The target is YtrE, an ABC transporter ATP-binding protein, with the sequence: MPLIEARGLTREYSHGRMTVPALRGVDLDVEAGEFTAIAGPSGSGKTTLLNLIGCLDRPTRGRLVIDSDDVAGYKPSELAGLRREKIGFVFQTYNLVPVLTAYENVELPLVLLGGKTRGEIKDRVMSMLSEVGLAGLESRRPMDLSGGQQQRVAIARALIKQPRLVLADEPTANLDSENSQAILALMKTMNETRGATFLFSSHDPLVIGYARRLVQMRDGNIVLDERR

The starting design is an 86-residue minibinder: MRRFSPFEEFYLDDEEIEALLQYFVRRGLISEEVAKALLRRLRQAIEGDGKITRKEIEDIFSRVVPDSDEARRVAELFAEALRVVR

The two are predicted to dock like this:
Amino acid sequence: MPLIEARGLTREYSHGRMTVPALRGVDLDVEAGEFTAIAGPSGSGKTTLLNLIGCLDRPTRGRLVIDSDDVAGYKPSELAGLRREKIGFVFQTYNLVPVLTAYENVELPLVLLGGKTRGEIKDRVMSMLSEVGLAGLESRRPMDLSGGQQQRVAIARALIKQPRLVLADEPTANLDSENSQAILALMKTMNETRGATFLFSSHDPLVIGYARRLVQMRDGNIVLDERR
Amino acid sequence: MRRFSPFEEFYLDDEEIEALLQYFVRRGLISEEVAKALLRRLRQAIEGDGKITRKEIEDIFSRVVPDSDEARRVAELFAEALRVVR
């Protein structure tokens, strides 16, 4: 059974008296452990698709199953619970809490989950920060980190709760070429060593080249689905 | 995924509120006394479906934290922490 199963997935927005079709009936299966790029130009529907898969929005029509949960009809509170348990997010603009250190940003998901001692949280957070290449930088706040270092913090935060799925929207768009390659290599290493499924959006051929699967979108439809 | 929702709504339970407030106390962002007052009001606000808006958070913090600038800052940090840990 795939980790993600989408069938006839549709999303329409109201804009005045008009309906704007952001997704027009998407069919997609994602297996656990994938490292998959979702590509397309602005307006293609890739962000809308990631928002639905990330349980940040509900489809207008169609079926969406995530880790055996049929979520298309879930209430917002049920979606929030599923996100908290199973889905990690990596954002283009990092979305770190500026007043908190790298350590503090990464520990937050575990603090909210509860059930762990302070020592257990510290051990996991320190180990994760070392794994993402931030050993020695744990007490730095975002303003004292480069963009690449901030994205490493964000990746650590997404992974610390051991999610089934990590979604990354344009994860390297604000980074230069060298940092972009380093972040992509890091994400691929985490996919391989931790087994988390990664879906990431991009329009950049370099980024797309790291993926083992390419899903190309245009005008709210999938137009190519290619394994590499 | 630049923006996941244009709305500032959050869903959380009593344990998560308490955990985050105690975290803020430990980091020196609020006092224990302020945290207790916030906990009571935030629990009341999420009664029912667990939903609270950014506006409600701001209003609650402004009523409990005496200094208006501090109230605004810590309310913003509380809401931001909720957004990033979805």
């Amino acid at each position: 059974m795939p980790l993600i199963e989408a069938r006839g997935l549709t999303r329409e927005y109201s804009h005045g008296r008009m309906t704007v079709p952001a997704l027009r009936g998407v069919d997609l299966d994602v297996e656990a452990g994938e490292f998959t790029a979702i590509a397309g130009p602005s307006g293609s529907g890739k962000t809308t698709l990631l928002n639905l898969i990330g349980c940040l929005d509900r489809p207008t029509r169609g079926r969406l199953v995530i880790d055996s949960d049929d979520v298309a009809g879930y209430k917002p509170s049920e979606l929030a619970g599923l996100r908290r348990e199973k889905i990690g997010f990596v954002f283009q603009t990092y979305n770190l809490v500026p007043v908190l250190t790298a350590y503090e940003n990464v520990e937050l998901p575990l603090v909210l989950l509860g059930g762990k001692t302070r020592g257990e949280i510290k051990d996991r957070v320190m180990s994760m920060l070392s794994e993402v290449g931030l050993a020695g930088l744990e007490s730095r706040r975002p303003m004292d980190l480069s963009g690449g270092q901030q994205q490493r913090v964000a990746i650590a935060r997404a992974l610390i709760k051991q999610p089934r799925l990590v979604l990354a929207d344009e994860p390297t768009a604000n980074l230069d070429s060298e940092n972009s390659q380093a972040i992509l290599a890091l994400m691929k290493t985490m996919n391989e060593t931790r087994g988390a499924t990664f879906l990431f959006s991009s329009h950049d051929p370099l980024v797309i080249g790291y993926a083992r699967r390419l899903v190309q979108m245009r005008d709210g439809n999938i137009v190519l689905d290619e394994r590499r | 995924m630049r923006r996941f929702s244009p709305f500032e709504e959050f869903y959380l339970d009593d344990e998560e509120i308490e955990a985050l407030l105690q975290y803020f106390v430990r980091r020196g962002l609020i006092s224990e006394e302020v945290a207790k007052a916030l906990l009571r009001r935030l629990r009341q606000a999420i009664e029912g479906d667990g939903k609270i808006t950014r506006k409600e958070i701001e209003d609650i913090f402004s009523r409990v934290v005496p200094d208006s600038d501090e109230a605004r800052r810590v309310a913003e940090l509380f809401a931001e922490a909720l957004r990033v840990v979805r």

All structures and binding outcomes here are computed, not measured. The binder's first helix lies along the target's helical stretch from Glu104 to Leu112. Its fourth helix meets the target's loop around Val97 and Val99, and its C-terminal tail reaches target Leu56 and Arg84. This design is the first baseline.

The first variant is Y11M/R26N/E80A/V85F. Binder Tyr11 rests on target Pro76 and Ser77, binder Arg26 sits near the like-charged target Arg118, binder Glu80 grazes target Val97, and binder Val85 packs against target Leu108, Pro109 and Leu112. Predicted affinity is lower. The pose shifts, with Met11 moving onto target Leu56 and Leu79, Phe85 reaching target Arg157, and the tail losing its backbone hydrogen bond to target Arg84. No single edit can be blamed.

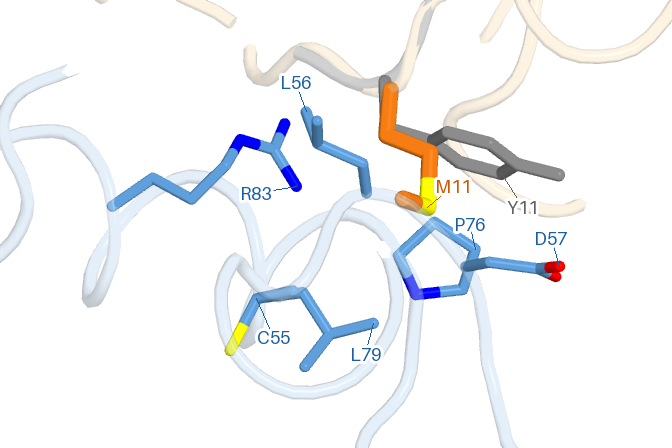
Y11M near target Leu56, Pro76 and Leu79, with the old side chain in gray, the new one in orange and target residues in blue. Here and below, any dashes link polar atoms that lie close in one sampled model; the description keeps to bonds found in a majority of the models.

V84A shortens a fourth-helix side chain that touches target Asn95, Val97 and Arg157. Predicted affinity rises, and this variant becomes the baseline. Ala84 makes a backbone hydrogen bond to target Arg157, and binder Glu80 settles onto target Val97. The smaller residue probably lets the helix seat more comfortably.

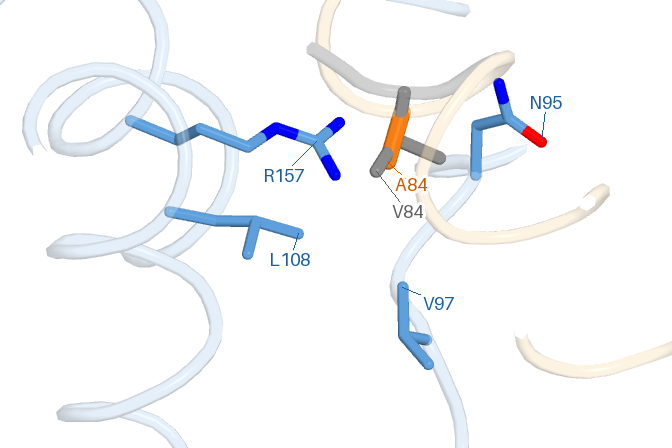
V84A beside target Asn95, Val97 and Arg157.

V85F, now on its own, enlarges the tail residue lying against target Leu108, Pro109 and Leu112. The result is lower predicted affinity. The ring keeps those partners and adds target Val97, Asn105 and Arg157, but binder Glu80 comes off target Val97. Despite touching more, phenylalanine may be too bulky here.

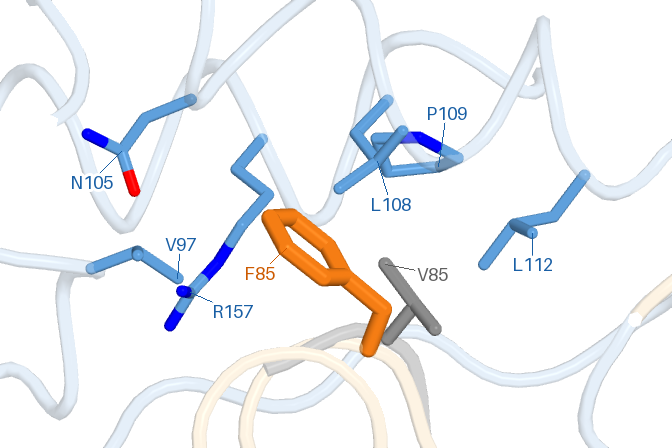
V85F among target Val97, Leu108, Pro109 and Leu112.

R83D reverses the charge of a fourth-helix residue that leans on target Asn95. Predicted affinity is higher, so the edit joins V84A in the baseline. Asp83 hydrogen-bonds to that asparagine, while binder Phe7 gains contact with target Leu56 and Arg83, and binder Ala81 with target Leu108. A short acid may suit both the neighboring amide and a site that includes target Arg157.

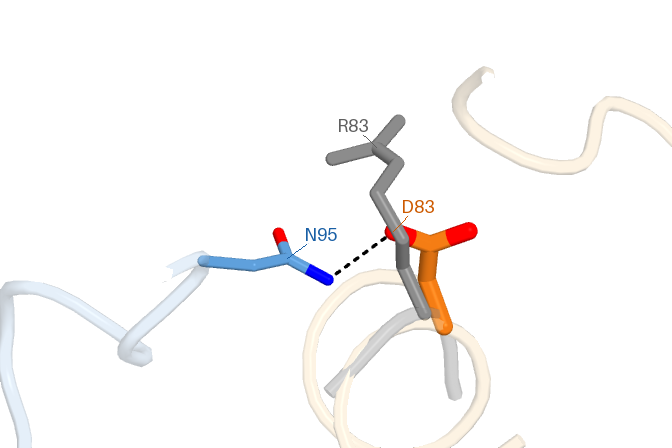
R83D next to target Asn95.

Next comes R2K/F7L/Y23R/V85L. Binder Arg2 brushes target Thr47 and Asn51, and binder Phe7 lies on target Leu56 and Arg83. Binder Tyr23 covers target Leu108 and Val111 and hydrogen-bonds to target Glu107, while binder Val85 occupies its nonpolar patch. Predicted affinity falls sharply. Arg23 forms a salt bridge with target Glu107 but leaves target Leu108, Leu7 makes only glancing contact, and Leu85 keeps valine's partners. Losing aromatic packing is a plausible cause, though the edits are not separated.

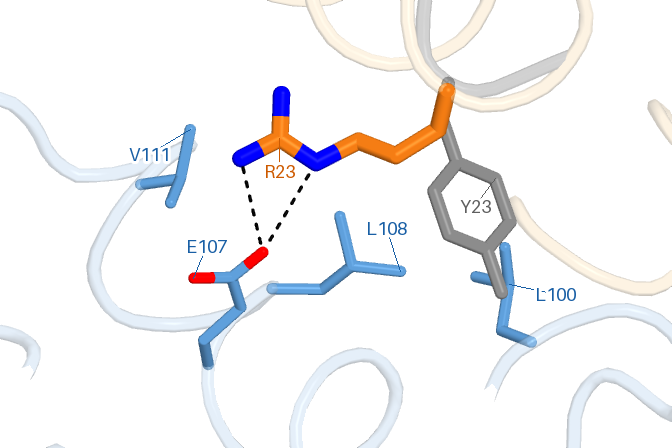
Y23R with target Leu100, Glu107, Leu108 and Val111.

A84E puts an acid where the binder's alanine only skims target Phe91, Asn95, Val97 and Arg157. This lowers predicted affinity. Glu84 gains a salt bridge to target Arg157 and a hydrogen bond to the backbone of target Val97, but neighboring binder residues Glu80, Ala81 and Asp83 each lose an interaction. As with valine, the position seems to need a small residue more than extra contacts.

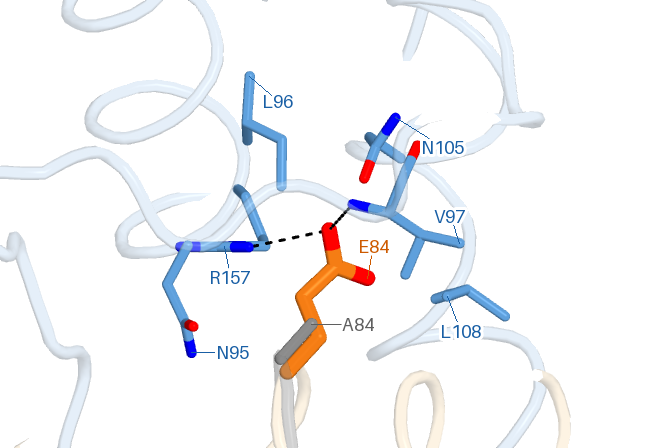
A84E near target Asn95, Val97 and Arg157.

R86W replaces the binder's last residue, which packs on target Phe89 and Phe91 and makes backbone hydrogen bonds to target Arg83 and Arg84. Predicted affinity drops. Trp86 only rests against target Arg83, without the hydrogen bonds or the phenylalanine contacts. The large, rigid ring probably cannot fit where arginine does.

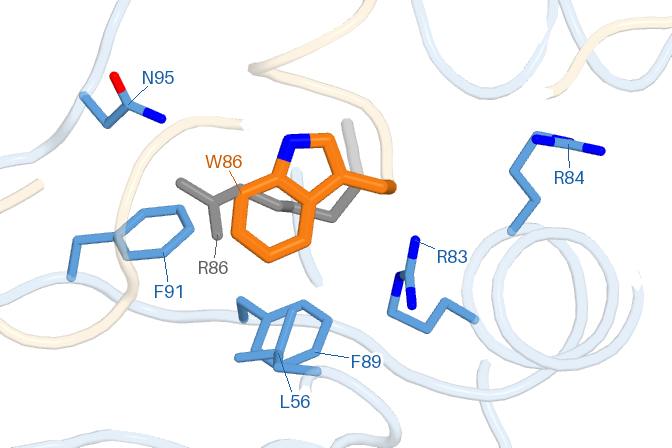
R86W with target Arg83, Arg84, Phe89 and Phe91.

In Y11H/L20F/L77W/E80D, the outgoing binder residues are Tyr11 on target Pro76 and Ser77, Leu20 at the edge of target Leu108 and Leu112, Leu77 on target Val99 and Leu100, and Glu80 on target Val97. Predicted affinity is about the same, and the baseline stands. His11 keeps tyrosine's partners and Phe20 packs on target Val111 and Leu112, but Trp77 loses target Leu100 and Asp80 loosens from target Val97. Gains and losses may cancel.

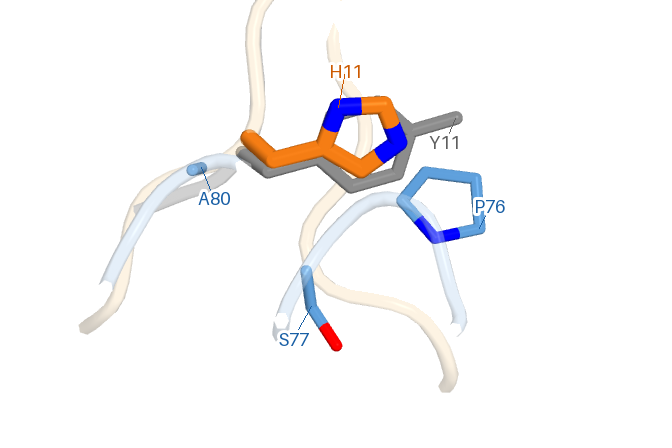
Y11H beside target Pro76, Ser77 and Ala80.

R86P returns to the terminal arginine, with its backbone hydrogen bonds and its packing on target Phe89 and Phe91. Predicted affinity holds steady, and the edit is not kept. Pro86 retains both phenylalanines and the bond to target Arg83. Those contacts, which tryptophan loses, appear to matter more than the positive charge.

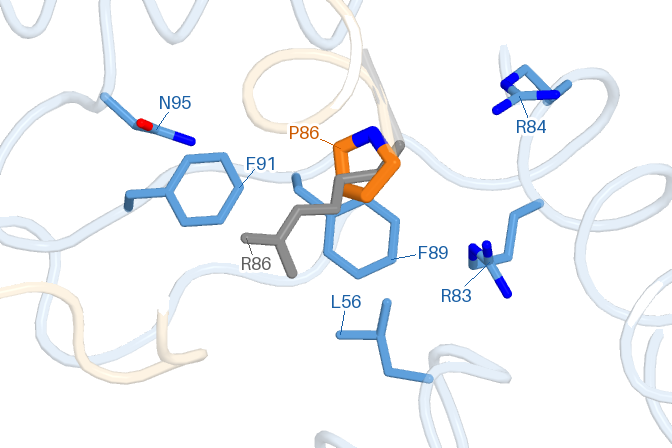
R86P with target Arg83, Phe89 and Phe91.

R3N changes a residue near the binder's N-terminus that hydrogen-bonds to target Gln92. There is little change in predicted affinity. Asn3 only brushes target Thr47, Gln92 and Asp169, which suggests the lost bond contributes little.

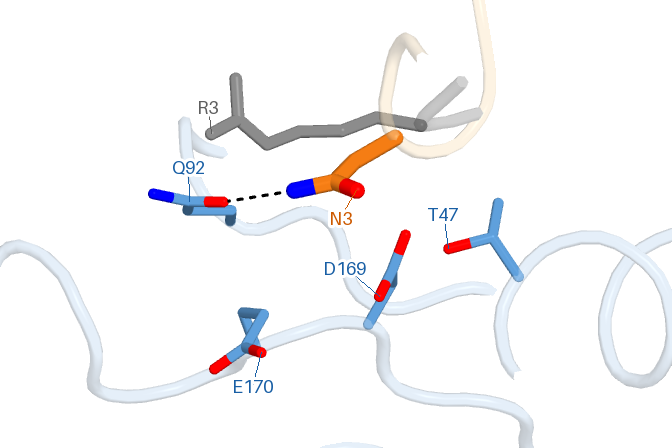
R3N near target Thr47, Gln92 and Asp169.

Y11H/R27H/L77E/E80P alters binder Tyr11 on target Pro76 and Ser77, and binder Arg27, which forms salt bridges with target Glu104 and Glu107. It also replaces binder Leu77 and Glu80, which lie along target Val97, Val99 and Leu100. Predicted affinity is much lower. The pose shifts, His11 moves to target Leu56, and His27 offers only a hydrogen bond to target Glu104. The lost salt bridges, an acid against nonpolar side chains and a proline within a helix could each contribute.

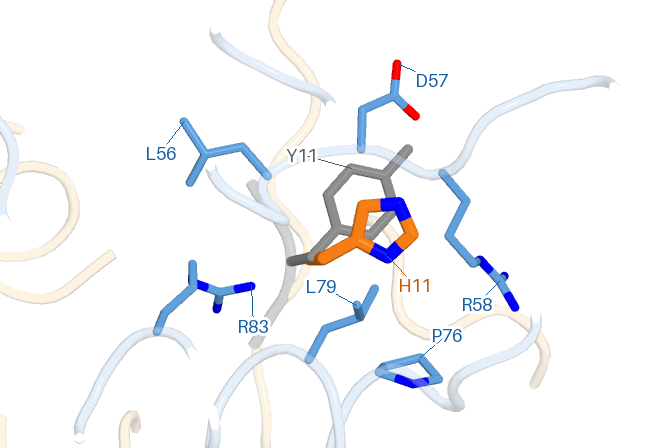
Y11H with target Leu56, Pro76 and Arg83.

Y23F/R27K/L77I/R86P edits the binder's tyrosine that hydrogen-bonds to target Glu107, its arginine paired with target Glu104 and Glu107, its leucine on target Val99 and Leu100, and its terminal arginine on target Phe89 and Phe91. Predicted affinity comes out higher, and all four edits enter the baseline. Phe23 gives up the hydrogen bond but extends its packing to target Leu100 and Glu104. Lys27 keeps the salt bridge to target Glu104, Ile77 stays on target Val99, and Pro86 adds target Leu56. Better nonpolar fit may explain the gain. R86P is neutral alone, so the other edits or the combination are probably responsible.

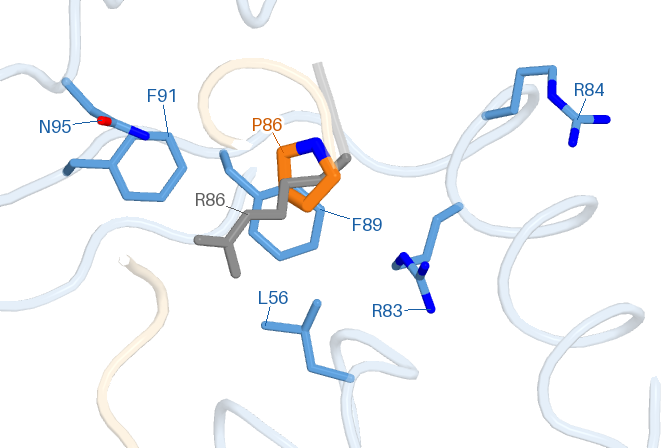
R86P against target Leu56, Phe89 and Phe91.

R63G removes a side chain from the binder's third helix that has no steady contact with the target. Predicted affinity is essentially unchanged. Gly63 makes no contact either, as expected away from the interface.

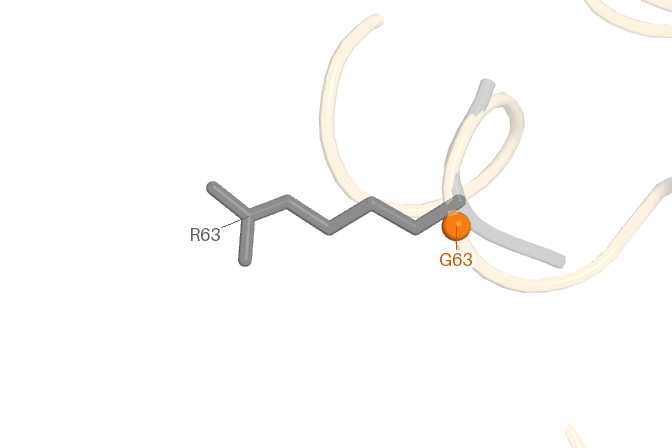
R63G, with no target residue close enough to draw.

I17A trims a first-helix residue that also lacks steady target contact. Predicted affinity stays level. Ala17 likewise remains clear of the target, and the baseline is retained.

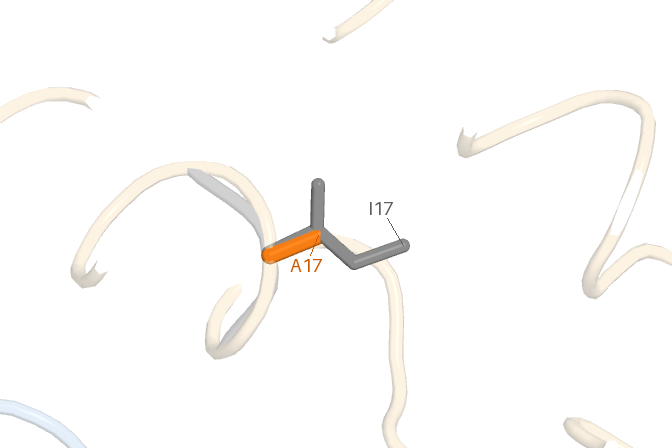
I17A, with no target residue within drawing range.

A81I enlarges a fourth-helix residue that lightly touches target Val97 and Leu108. Predicted affinity is much as before, so alanine stays. Ile81 packs on both and on target Leu100, but these added contacts bring no evident benefit.

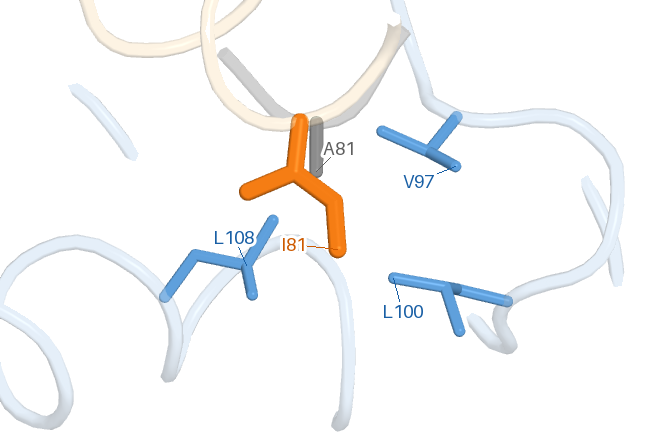
A81I with target Val97, Leu100 and Leu108.

The best design overall carries Y23F/R27K/L77I/R83D/V84A/R86P. It has a confidently modelled interface and far higher predicted affinity than the start, and its sequence is: MRRFSPFEEFYLDDEEIEALLQFFVRKGLISEEVAKALLRRLRQAIEGDGKITRKEIEDIFSRVVPDSDEARRVAEIFAEALDAVP

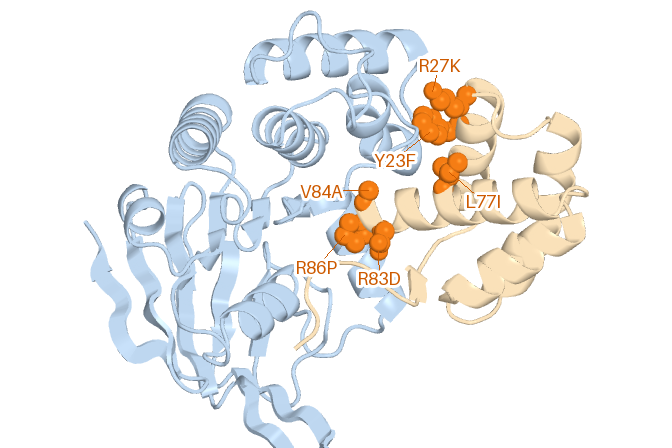
The final complex, with the target in pale blue, the binder in pale orange and the changed side chains as orange spheres.

The predictions favor a binder that covers the target's nonpolar patches and places charges at their edges. On the first helix, that means an aromatic residue at position 23 over target Leu100, Leu108 and Val111, a positive residue at 27 for target Glu104, and an acid at 16 for target Arg84. Nonpolar residues at binder 77 and 4 cover target Val99 and the patch around target Phe89 and Phe91, while binder Phe7 and Tyr11 rest on target Leu56 and Pro76, respectively. Of these positions, none is edited alone, and 4 and 16 are never varied.

The clearest predicted preferences lie at the binder's C-terminal end: aspartate at 83 beside target Asn95, alanine at 84, a compact valine at 85 against target Pro109 and Leu112, and proline or arginine at 86 on target Phe89 and Phe91. They argue against larger residues at 84 and bulky aromatics at 85 or 86, even when these promise an extra contact or a salt bridge.